The target is the Sulfocyanin-like C-terminal domain-containing protein from Rhodobacter sp. SW2, and the binder is a nanobody.

Target sequence: MTIVKRVFKYVLLPGALMAALAAPVLADTTVQAFLWDADQMENLATDLALGGTGDHSTAKFGVALSTDTVPAGKVTLAVTNMSENMFHEMLISPVPASGTLPLDPATGRVDEATGGSLGEVAEIEPGAKGTLTVDLTPGQYVVYCNLPGHWNAGMWSVLTVK
Starting nanobody, the first working design: QVQLQESGGGLVQAGGSLRLSCTVSGRIYSNYIFGWFRQAAGKGREFVAAMILWDGKTYHTDSVKGRFTISKDSAKNTMYLQMNSLKPEDTAVYYCAHTRPSRYFFTPEGYDNWGQGTQVTVSS

Predicted starting complex, target first:
């Protein structure tokens, strides 16, 4: 059985290697992500990982995940913007050794040049949906909205990849 | 579609005050960004001030800090620029504009829609 590296699943560089390969079964996981505003929180399913810093009674918005833990491999984040009034976006970044992402103090956004984003679904209008597929190795990742001030207001969830 | 109309420009002596208004119509998402820009004769548009609507955070260019204040009246769908301690260097056409929250909002290129502008002339 010949293993095809998951990095090449993006077919960015399908090796010119023509060795006949039988890859192991890689985990292909879909995670539902819900971008919610405070008035939508009571409409969320009760088994979602709500993310943020804990106390959701004062939260303005957030990121809820259908699961907070997935196996390593190809992960598809299927995002729905549940807001009636706000644009949102969804990014995923590895959690750095510092434990937090670097913020640009001028805008209150994660500095995307240094924040290590693995991908983005941008400009998600109220009620709209999107998908993002990434190949994840074991570790902790954060799924977040990077519109000005949203990260500081707790619009993130941790995804653990084992 | 969002539409913007400025008013409140005019002629004022140095040291005086004006309040510009920008009336906004159309669908306004709660985290839109609104900005004021100005264009002096023979120059490009330059950033003056911006507001992020959802939290009310404001930004002002250094040359107007302490003198100009951006604000809003959500009930009237109106943005304001209060301009105090006016100087001849503040003479320009003033524009309001809006953009989506994903855009870089400190330069004109980040803005989606613009008003027609209102002239402010500060005499010495």
């Amino acid at each position: 059985m010949t293993i095809v590296k998951r990095v090449f699943k993006y077919v960015l560089l399908p090796g010119a290697l023509m060795a006949a390969l039988a890859a192991p079964v890689l985990a292909d996981t879909t995670v539902q992500a819900f971008l919610w505003d405070a008035d939508q929180m009571e409409n969320l399913a009760t088994d979602l990982a709500l993310g943020g810093t804990g106390d959701h009674s004062t939260a303005k918005f957030g990121v809820a995940l259908s699961t907070d833990t997935v196996p390593a491999g190809k992960v598809t984040l299927a995002v729905t913007n549940m807001s009636e009034n706000m644009f949102h976006e969804m990014l995923i970044s590895p959690v750095p050794a510092s434990g937090t992402l670097p913020l640009d103090p001028a805008t209150g956004r994660v500095d995307e040049a240094t924040g290590g984003s693995l991908g983005e679904v941008a400009e998600i209008e109220p009620g709209a949906k999107g998908t993002l597929t990434v190949d994840l190795t074991p570790g902790q990742y954060v799924v977040y909205c990077n519109l000005p001030g949203h990260w500081n207001a707790g619009m993130w969830s941790v995804l653990t990849v084992k | 579609q969002v539409q913007l109309q400025e008013s409140g420009g005019g002629l004022v002596q140095a040291g005086g005050s004006l309040r510009l208004s920008c009336t906004v119509s159309g669908r306004i998402y709660s985290n839109y960004i609104f900005g004021w820009f100005r264009q002096a004769a023979g120059k490009g548009r330059e950033f003056v001030a911006a507001m992020i609507l959802w939290d009310g955070k404001t930004y002002h260019t250094d040359s107007v800090k302490g003198r100009f204040t951006i604000s809003k009246d959500s009930a009237k769908n109106t943005m304001y620029l209060q301009m105090n301690s006016l100087k001849p260097e503040d003479t320009a056409v003033y524009y309001c504009a809006h953009t989506r929250p994903s855009r870089y909002f400190f330069t004109p290129e980040g803005y989606d829609n613009w008003g027609q502008g209102t002239q402010v002339t500060v005499s010495s």

The structures are computer models and the binding effects are predictions scored from them; nothing here is measured. Residue numbers simply count along each chain as shown.

Problem: In CDR1, the binder's Arg27 hydrogen-bonds to the backbone of the target's Glu84, while Ser30 shares a backbone-to-backbone hydrogen bond with Asn85 and packs against Asn85 and Met86. In CDR2, Ile52 just grazes Pro148. What happens with R27L/S30R/I52L?

Solution: The combination is computed to be strongly unfavorable, so the working design stays as it is. The model finds no trustworthy placement for the variant, leaving no new contacts to read. Leu27 cannot make the hydrogen bond that Arg27 made, which may contribute, but the three changes cannot be separated.

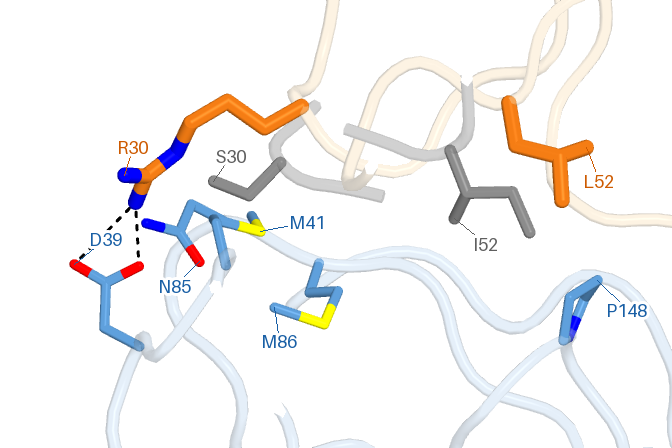
Close-up of S30R/I52L with the old side chains in gray, the new ones in orange and target residues including Asn85, Met86 and Pro148 in blue. Each close-up shows one of several predicted models, with close polar atoms joined by dashes; the text counts only contacts that most of the models share.

Problem: The next round returns to Ser30 and adds two CDR3 positions. Arg100 packs on the target's Phe87 and Glu123 and forms a salt bridge with Glu123; Ser102 hydrogen-bonds to the same Glu123. How does S30K/R100P/S102G fare?

Solution: It ranks worse than the working design and is not kept. Lys30 reproduces every contact of Ser30. Pro100 still packs on Phe87 but leaves Glu123, and Gly102 offers only a backbone hydrogen bond to the target's Arg109. The likely cost is that Glu123's negative charge loses both partners at once.

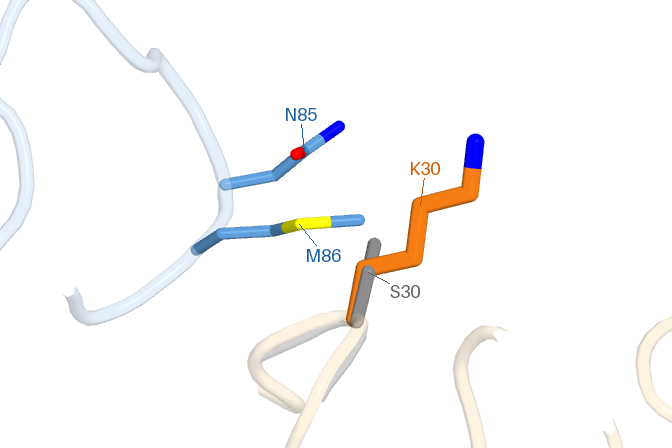
Close-up of S30K beside the target's Asn85 and Met86.

Problem: Tyr29 in CDR1 packs on the target's Asn85, Phe87 and Pro126. Tyr59 in CDR2 hydrogen-bonds to the backbone of Ala106, which Lys57 only brushes, and Phe105 in CDR3 packs on Thr107. Can Y29R/K57G/Y59L/F105S replace them?

Solution: Predicted binding is much weaker, and the working design is unchanged. No reliable pose emerges. Two aromatic side chains and a hydrogen-bonding tyrosine disappear together, a plausible cause, though no single change can be blamed.

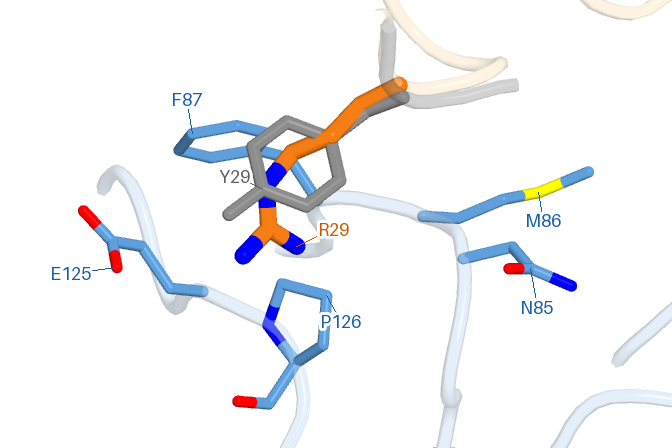
Close-up of Y29R, laid onto the earlier design's pose, with target residues including Asn85, Phe87 and Pro126.

Problem: Arg103 in CDR3 forms a second salt bridge with the target's Glu123. What if it becomes aromatic while its neighbors change too, in I52V/Y59H/R103F/F105L? Ile52 still grazes Pro148, Tyr59 bonds to Ala106's backbone and Phe105 packs on Thr107.

Solution: This variant is expected to be a far weaker binder, so nothing is carried forward. The model cannot settle on an interface. Phe103 has no charge to offer Glu123, which may be part of the problem.

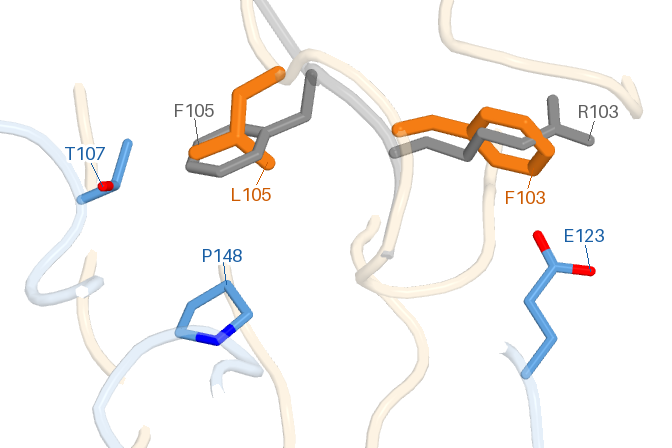
Close-up of R103F/F105L, laid onto the earlier design's pose, near the target's Thr107, Glu123 and Pro148.

Problem: Tyr32 in CDR1 packs on the target's Phe87. This round trims it to alanine and revisits three positions already described: S30K/Y32A/I52N/R100P. Does the interface tolerate that?

Solution: The set ranks far worse and is dropped. Its interface is not modelled with confidence. Ala32 is too small to replace a tyrosine's packing, and Pro100 cannot pair with Glu123; either loss could matter, and the effects of Lys30 and Asn52 stay hidden behind them.

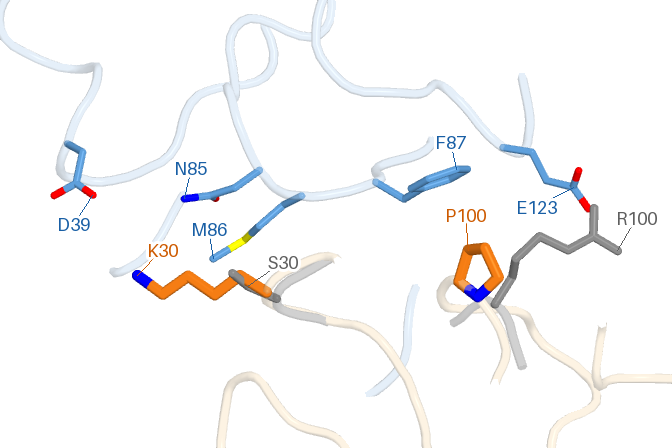
Close-up of S30K/R100P with target residues including Asn85, Met86, Phe87 and Glu123.

Problem: Trp54 in CDR2 packs on the target's Phe61, Met86, Gly149 and His150, and hydrogen-bonds to the backbone of Pro148. Is a smaller aromatic enough there, in Y29F/W54F/Y59E? Tyr29 and Tyr59 hold the contacts given earlier.

Solution: Predicted binding is greatly reduced, and the working design stands. No dependable pose remains. Phe54 is smaller than tryptophan and cannot form its side-chain hydrogen bond, a likely handicap, but the other two changes may share the blame.

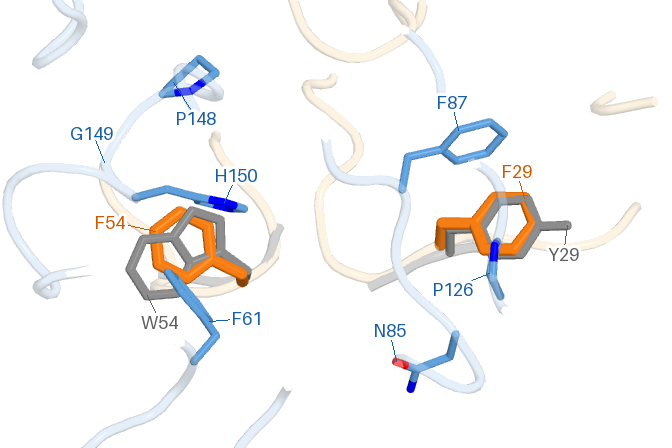
Close-up of W54F/Y29F with target residues including Phe61, Phe87, Pro148 and His150.

Problem: Ser30 keeps its contacts with Asn85 and Met86, Gly56 in CDR2 has no steady contact with the target, and Phe106 in CDR3 merely brushes Thr107. What does S30R/G56D/F106Y do?

Solution: Predicted binding is stronger, and all three changes enter the working design. Arg30 keeps the contacts of Ser30, and Asp56 still touches nothing steadily. Tyr106 packs on the target's Ala106 and hydrogen-bonds to its backbone, a bond that Tyr59 gives up; Ser102 gains a backbone hydrogen bond to Arg109. The hydroxyl that tyrosine adds to phenylalanine probably helps, though the gain belongs to the set.

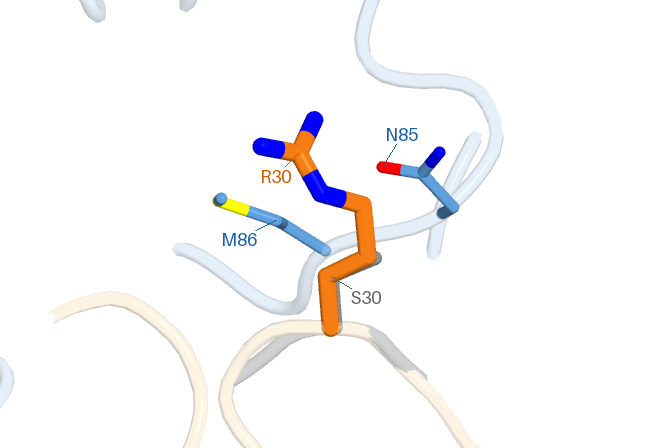
Close-up of S30R beside the target's Asn85 and Met86.

Problem: Asn31 in CDR1 packs on the target's Met86 and hydrogen-bonds to the backbone of Phe87. Tyr59 now packs on Ala106, while Tyr29 and Arg30 keep their earlier contacts. How does Y29W/R30K/N31D/Y59F compare?

Solution: It is computed to be highly unfavorable, and the working design holds. Yet Trp29 and Lys30 keep their predecessors' contacts, Asp31 adds packing on Phe87, and Trp54 gains packing on Met86 and a hydrogen bond to His150. Against that, Phe59 only brushes Pro105 and Ala106, and Arg27 loses its bond to Glu84's backbone. These modest losses don't explain so large a drop.

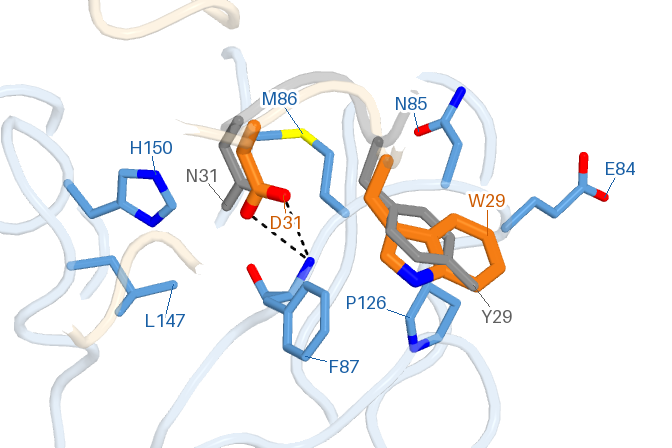
Close-up of N31D/Y29W with target residues including Asn85, Met86, Phe87 and His150.

Problem: Tyr29 packs on Asn85, Phe87 and Pro126; Trp54 packs on Phe61, Gly149 and His150 and bonds to Pro148's backbone; Arg100 pairs with Glu123. Can Y29L/W54V/R100Y cover the same ground?

Solution: The variant ranks far worse, so the working design is retained. The model gives no pose worth trusting. Val54 is much smaller than tryptophan and Tyr100 lacks arginine's positive charge, so lost packing and lost charge pairing are both reasonable suspects.

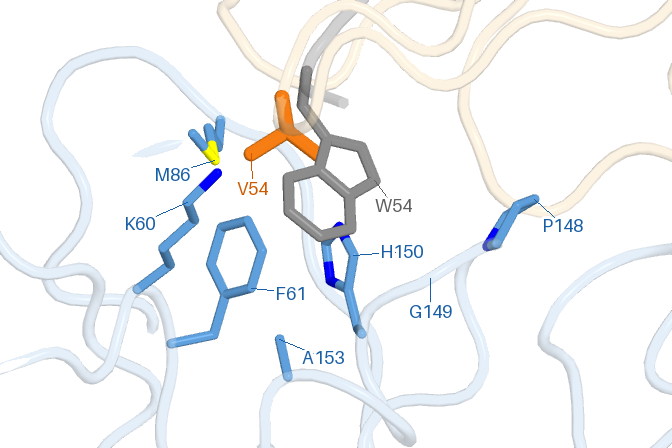
Close-up of W54V with target residues including Phe61, Met86, Pro148 and His150.

Problem: Tyr106 packs on the target's Ala106 and bonds to its backbone, Phe105 packs on Thr107, and Asn31 has its contacts with Met86 and Phe87. What follows from N31D/F105L/Y106G?

Solution: Much weaker binding is predicted, and no change is kept. Asp31 holds its ground and adds packing on Phe87, but Leu105 and Gly106 make no steady contact. Elsewhere, Tyr32 leaves Phe87, Trp54 loses its bond to Pro148 while gaining packing on Met86, and Ser102 loses Glu123; Arg103 gains a salt bridge with Glu112. Glycine has no side chain to do tyrosine's work, probably one part of the loss.

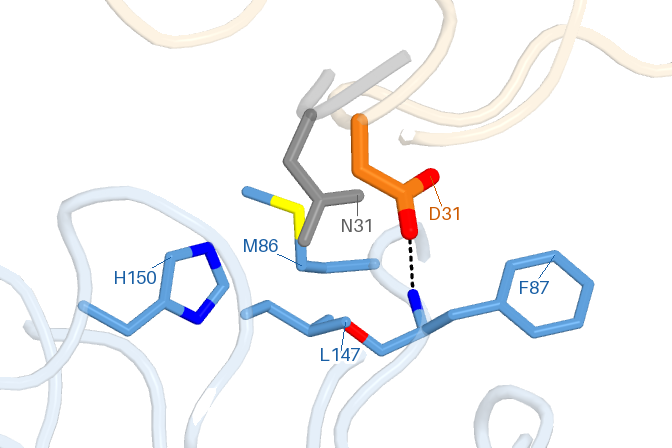
Close-up of N31D with the target's Met86, Phe87, Leu147 and His150.

Problem: Arg27 bonds to Glu84's backbone, Arg30 packs on Asn85 and Met86, Tyr59 packs on Ala106, and Arg103 pairs with Glu123. Does R27N/R30L/Y59F/R103L preserve enough?

Solution: No: it is expected to be a far weaker binder, and the working design carries on. No convincing interface is modelled. Three positive charges vanish together, and Leu103 cannot form a salt bridge with Glu123, which may account for some of the damage.

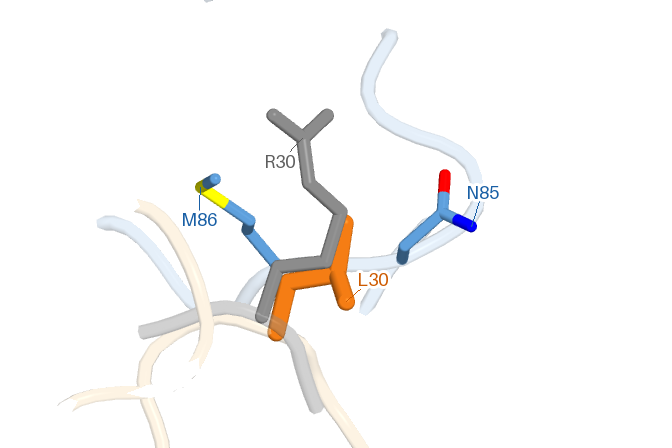
Close-up of R30L beside the target's Asn85 and Met86.

Problem: Ile52 now packs on the target's Pro148, Tyr104 in CDR3 brushes Thr107, and Leu53 and Thr99 have no steady contact. What is the effect of I52N/L53G/T99A/Y104N?

Solution: The variant ranks better, and all four changes join the working design. Asn52 hydrogen-bonds to Pro148's backbone, while Gly53, Ala99 and Asn104 make no steady contact. A polar side chain can form a bond that isoleucine's cannot, a likely contribution, though the other three changes are not isolated.

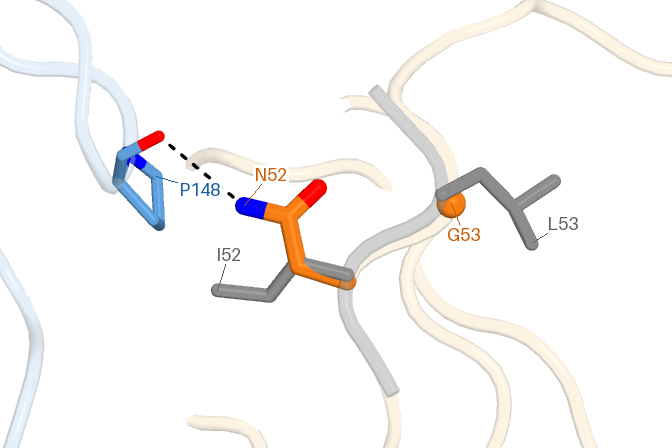
Close-up of I52N/L53G beside the target's Pro148.

Problem: Ser102 now hydrogen-bonds to Glu123, packs on it, and makes a backbone hydrogen bond to Arg109. Arg100 still pairs with Glu123, whereas Arg27 and Arg103 only brush Glu84 and Arg109. What does R27L/R100S/S102Y/R103K do?

Solution: Predicted binding is far weaker, leaving the working design intact. The pose is not reliable. Ser100 has no charge for Glu123, and Tyr102 is much bulkier than serine; either could hurt.

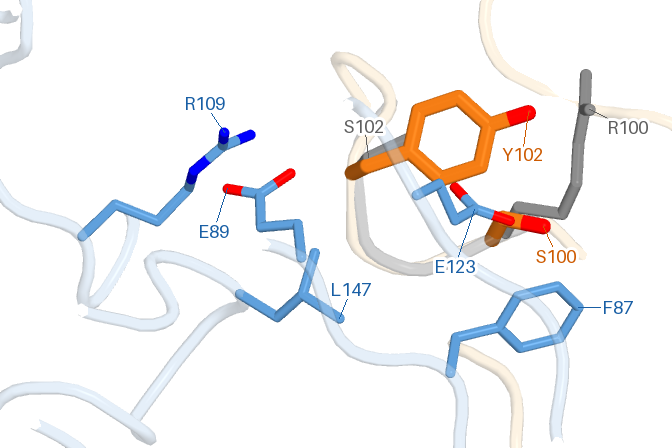
Close-up of S102Y/R100S, laid onto the earlier design's pose, with target residues including Phe87, Arg109 and Glu123.

Problem: Could histidine serve where Arg100 meets Phe87 and Glu123, and where Tyr106 bonds to Ala106's backbone? The round is R27S/R100H/Y106H, with Arg27 brushing Glu84.

Solution: The result is computed to be very unfavorable, and the changes are discarded. The model commits to no clear interface. Histidine is smaller than arginine and usually mostly uncharged, so it is probably a poorer partner for Glu123.

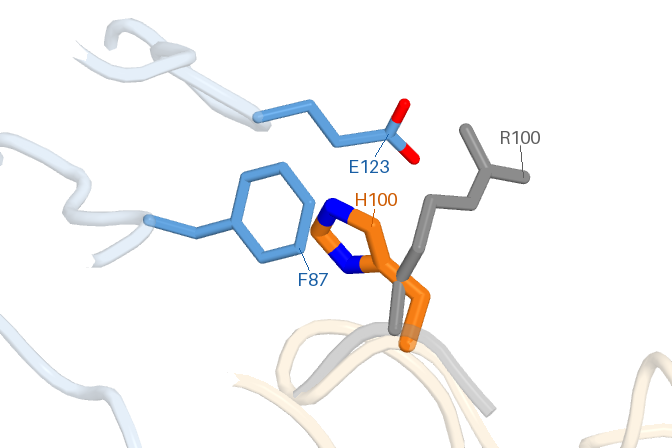
Close-up of R100H beside the target's Phe87 and Glu123.

Problem: Tyr29 packs on Asn85, Phe87 and Pro126, Tyr59 lightly touches the target's 105–108 stretch, and Ser102 bonds to Glu123 and Arg109. What becomes of Y29S/Y59S/S102K?

Solution: It ranks far worse and is rejected. No confident arrangement is found. Ser29 lacks the aromatic surface of tyrosine, a likely loss, while Lys102's positive charge evidently does not rescue the set despite nearby Glu123.

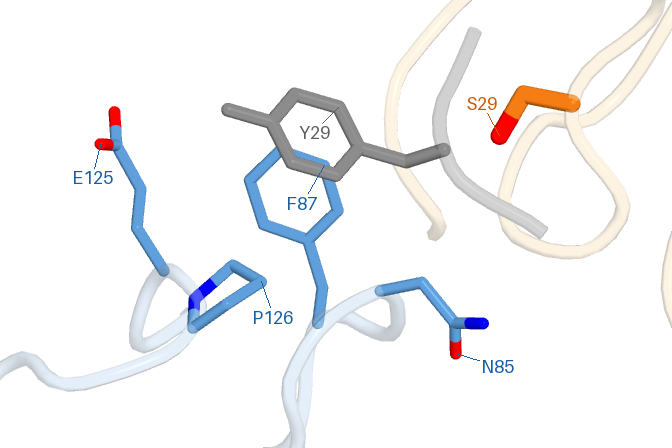
Close-up of Y29S, laid onto the earlier design's pose, with the target's Asn85, Phe87, Glu125 and Pro126.

Problem: Pro101 in CDR3 packs on the target's Phe87 and Leu147. Asn31 packs on Met86 and Phe87 and bonds to Phe87's backbone; Arg100 and Tyr59 are as before. Does N31T/Y59R/R100V/P101Y work?

Solution: Predicted binding is sharply reduced, so the working design remains. Again the interface is unresolved. Val100 cannot pair with Glu123, and Tyr101 is far larger than proline; both are plausible causes.

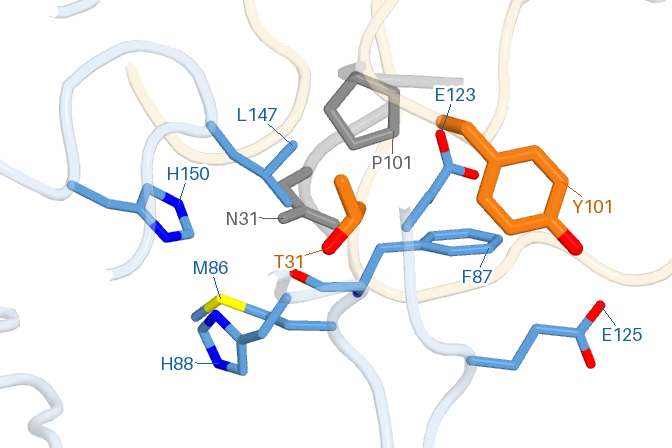
Close-up of P101Y/N31T, laid onto the earlier design's pose, with target residues including Met86, Phe87, Glu123 and Leu147.

Problem: Ser102 keeps its contacts with Glu123 and Arg109, while Arg27 and Tyr59 touch the target only lightly. Is R27F/Y59N/S102N acceptable?

Solution: A far weaker binder is expected, and nothing is adopted. The predicted pose is not dependable. Asn102 stays polar but is larger than serine, so a tight fit there is possible, not shown.

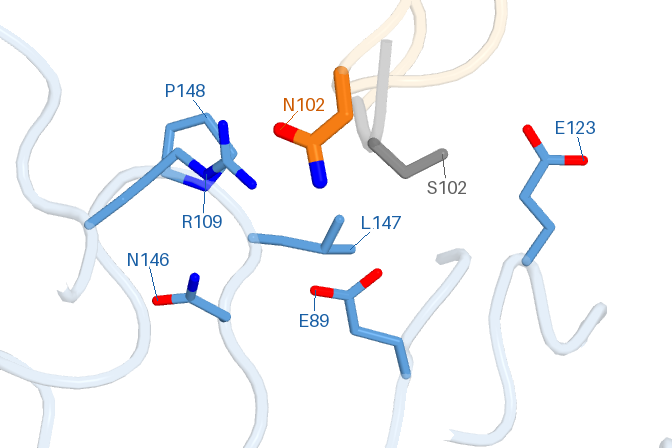
Close-up of S102N with target residues including Arg109, Glu123 and Leu147.

Problem: Arg30 touches Asn85 and Met86, Asn31 touches Met86 and Phe87, and Tyr32 packs on Phe87. What if all three CDR1 residues change, in R30K/N31L/Y32K?

Solution: This ranks far worse, and the working design is unchanged. No trustworthy interface forms. Leu31 cannot make asparagine's hydrogen bond and Lys32 is not aromatic, so the Phe87 contacts probably suffer.

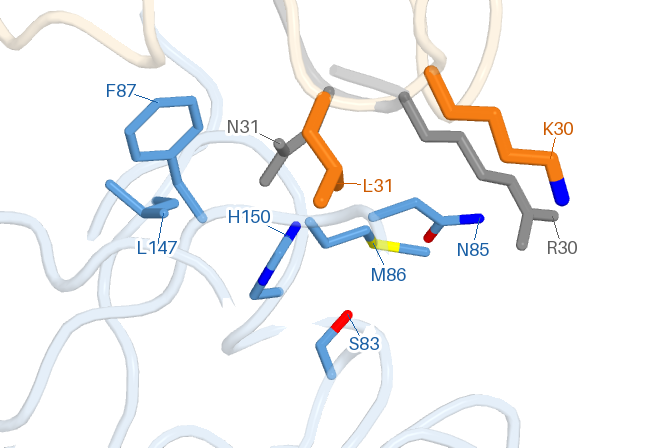
Close-up of N31L/R30K, laid onto the earlier design's pose, with target residues including Asn85, Met86 and Phe87.

The best design overall is therefore the one carrying S30R/G56D/F106Y and I52N/L53G/T99A/Y104N, with a confident modelled interface and far stronger predicted binding than the start.

Final nanobody sequence: QVQLQESGGGLVQAGGSLRLSCTVSGRIYRNYIFGWFRQAAGKGREFVAAMNGWDDKTYHTDSVKGRFTISKDSAKNTMYLQMNSLKPEDTAVYYCAHARPSRNFYTPEGYDNWGQGTQVTVSS

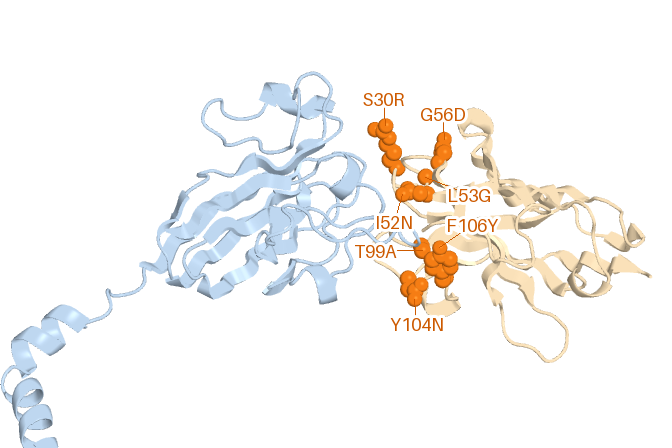
The whole final complex, with the target in pale blue, the binder in pale orange and the side chains that differ from the start as orange spheres.

Problem: What does this target want from a binder?

Solution: The predictions favor an aromatic cluster around the target's Phe87: Tyr29 and Tyr32, with Pro101 beside them and Asn31 bonding to the Phe87 backbone. They favor Trp54 across Phe61, Met86, Gly149 and His150; the smaller Phe and Val appear only in losing sets. Glu123 calls for a positive Arg100 and a small, polar Ser102, and every set that replaces either one loses. A polar Asn52 suits Pro148's backbone, and Tyr106 suits Ala106's, although Asn52 also appears in a losing set. Position 30 is more forgiving: Ser, Lys and Arg make the same contacts when a pose is resolved, and Arg is in the best design.

Best avoided are uncharged residues at 100, bulk at 101 or 102, and small or non-aromatic residues at 29, 32 and 54. Keeping contacts is no guarantee, as the sets with Trp29 or Asp31 show. Since the changes always come in groups, these are leanings to test one at a time.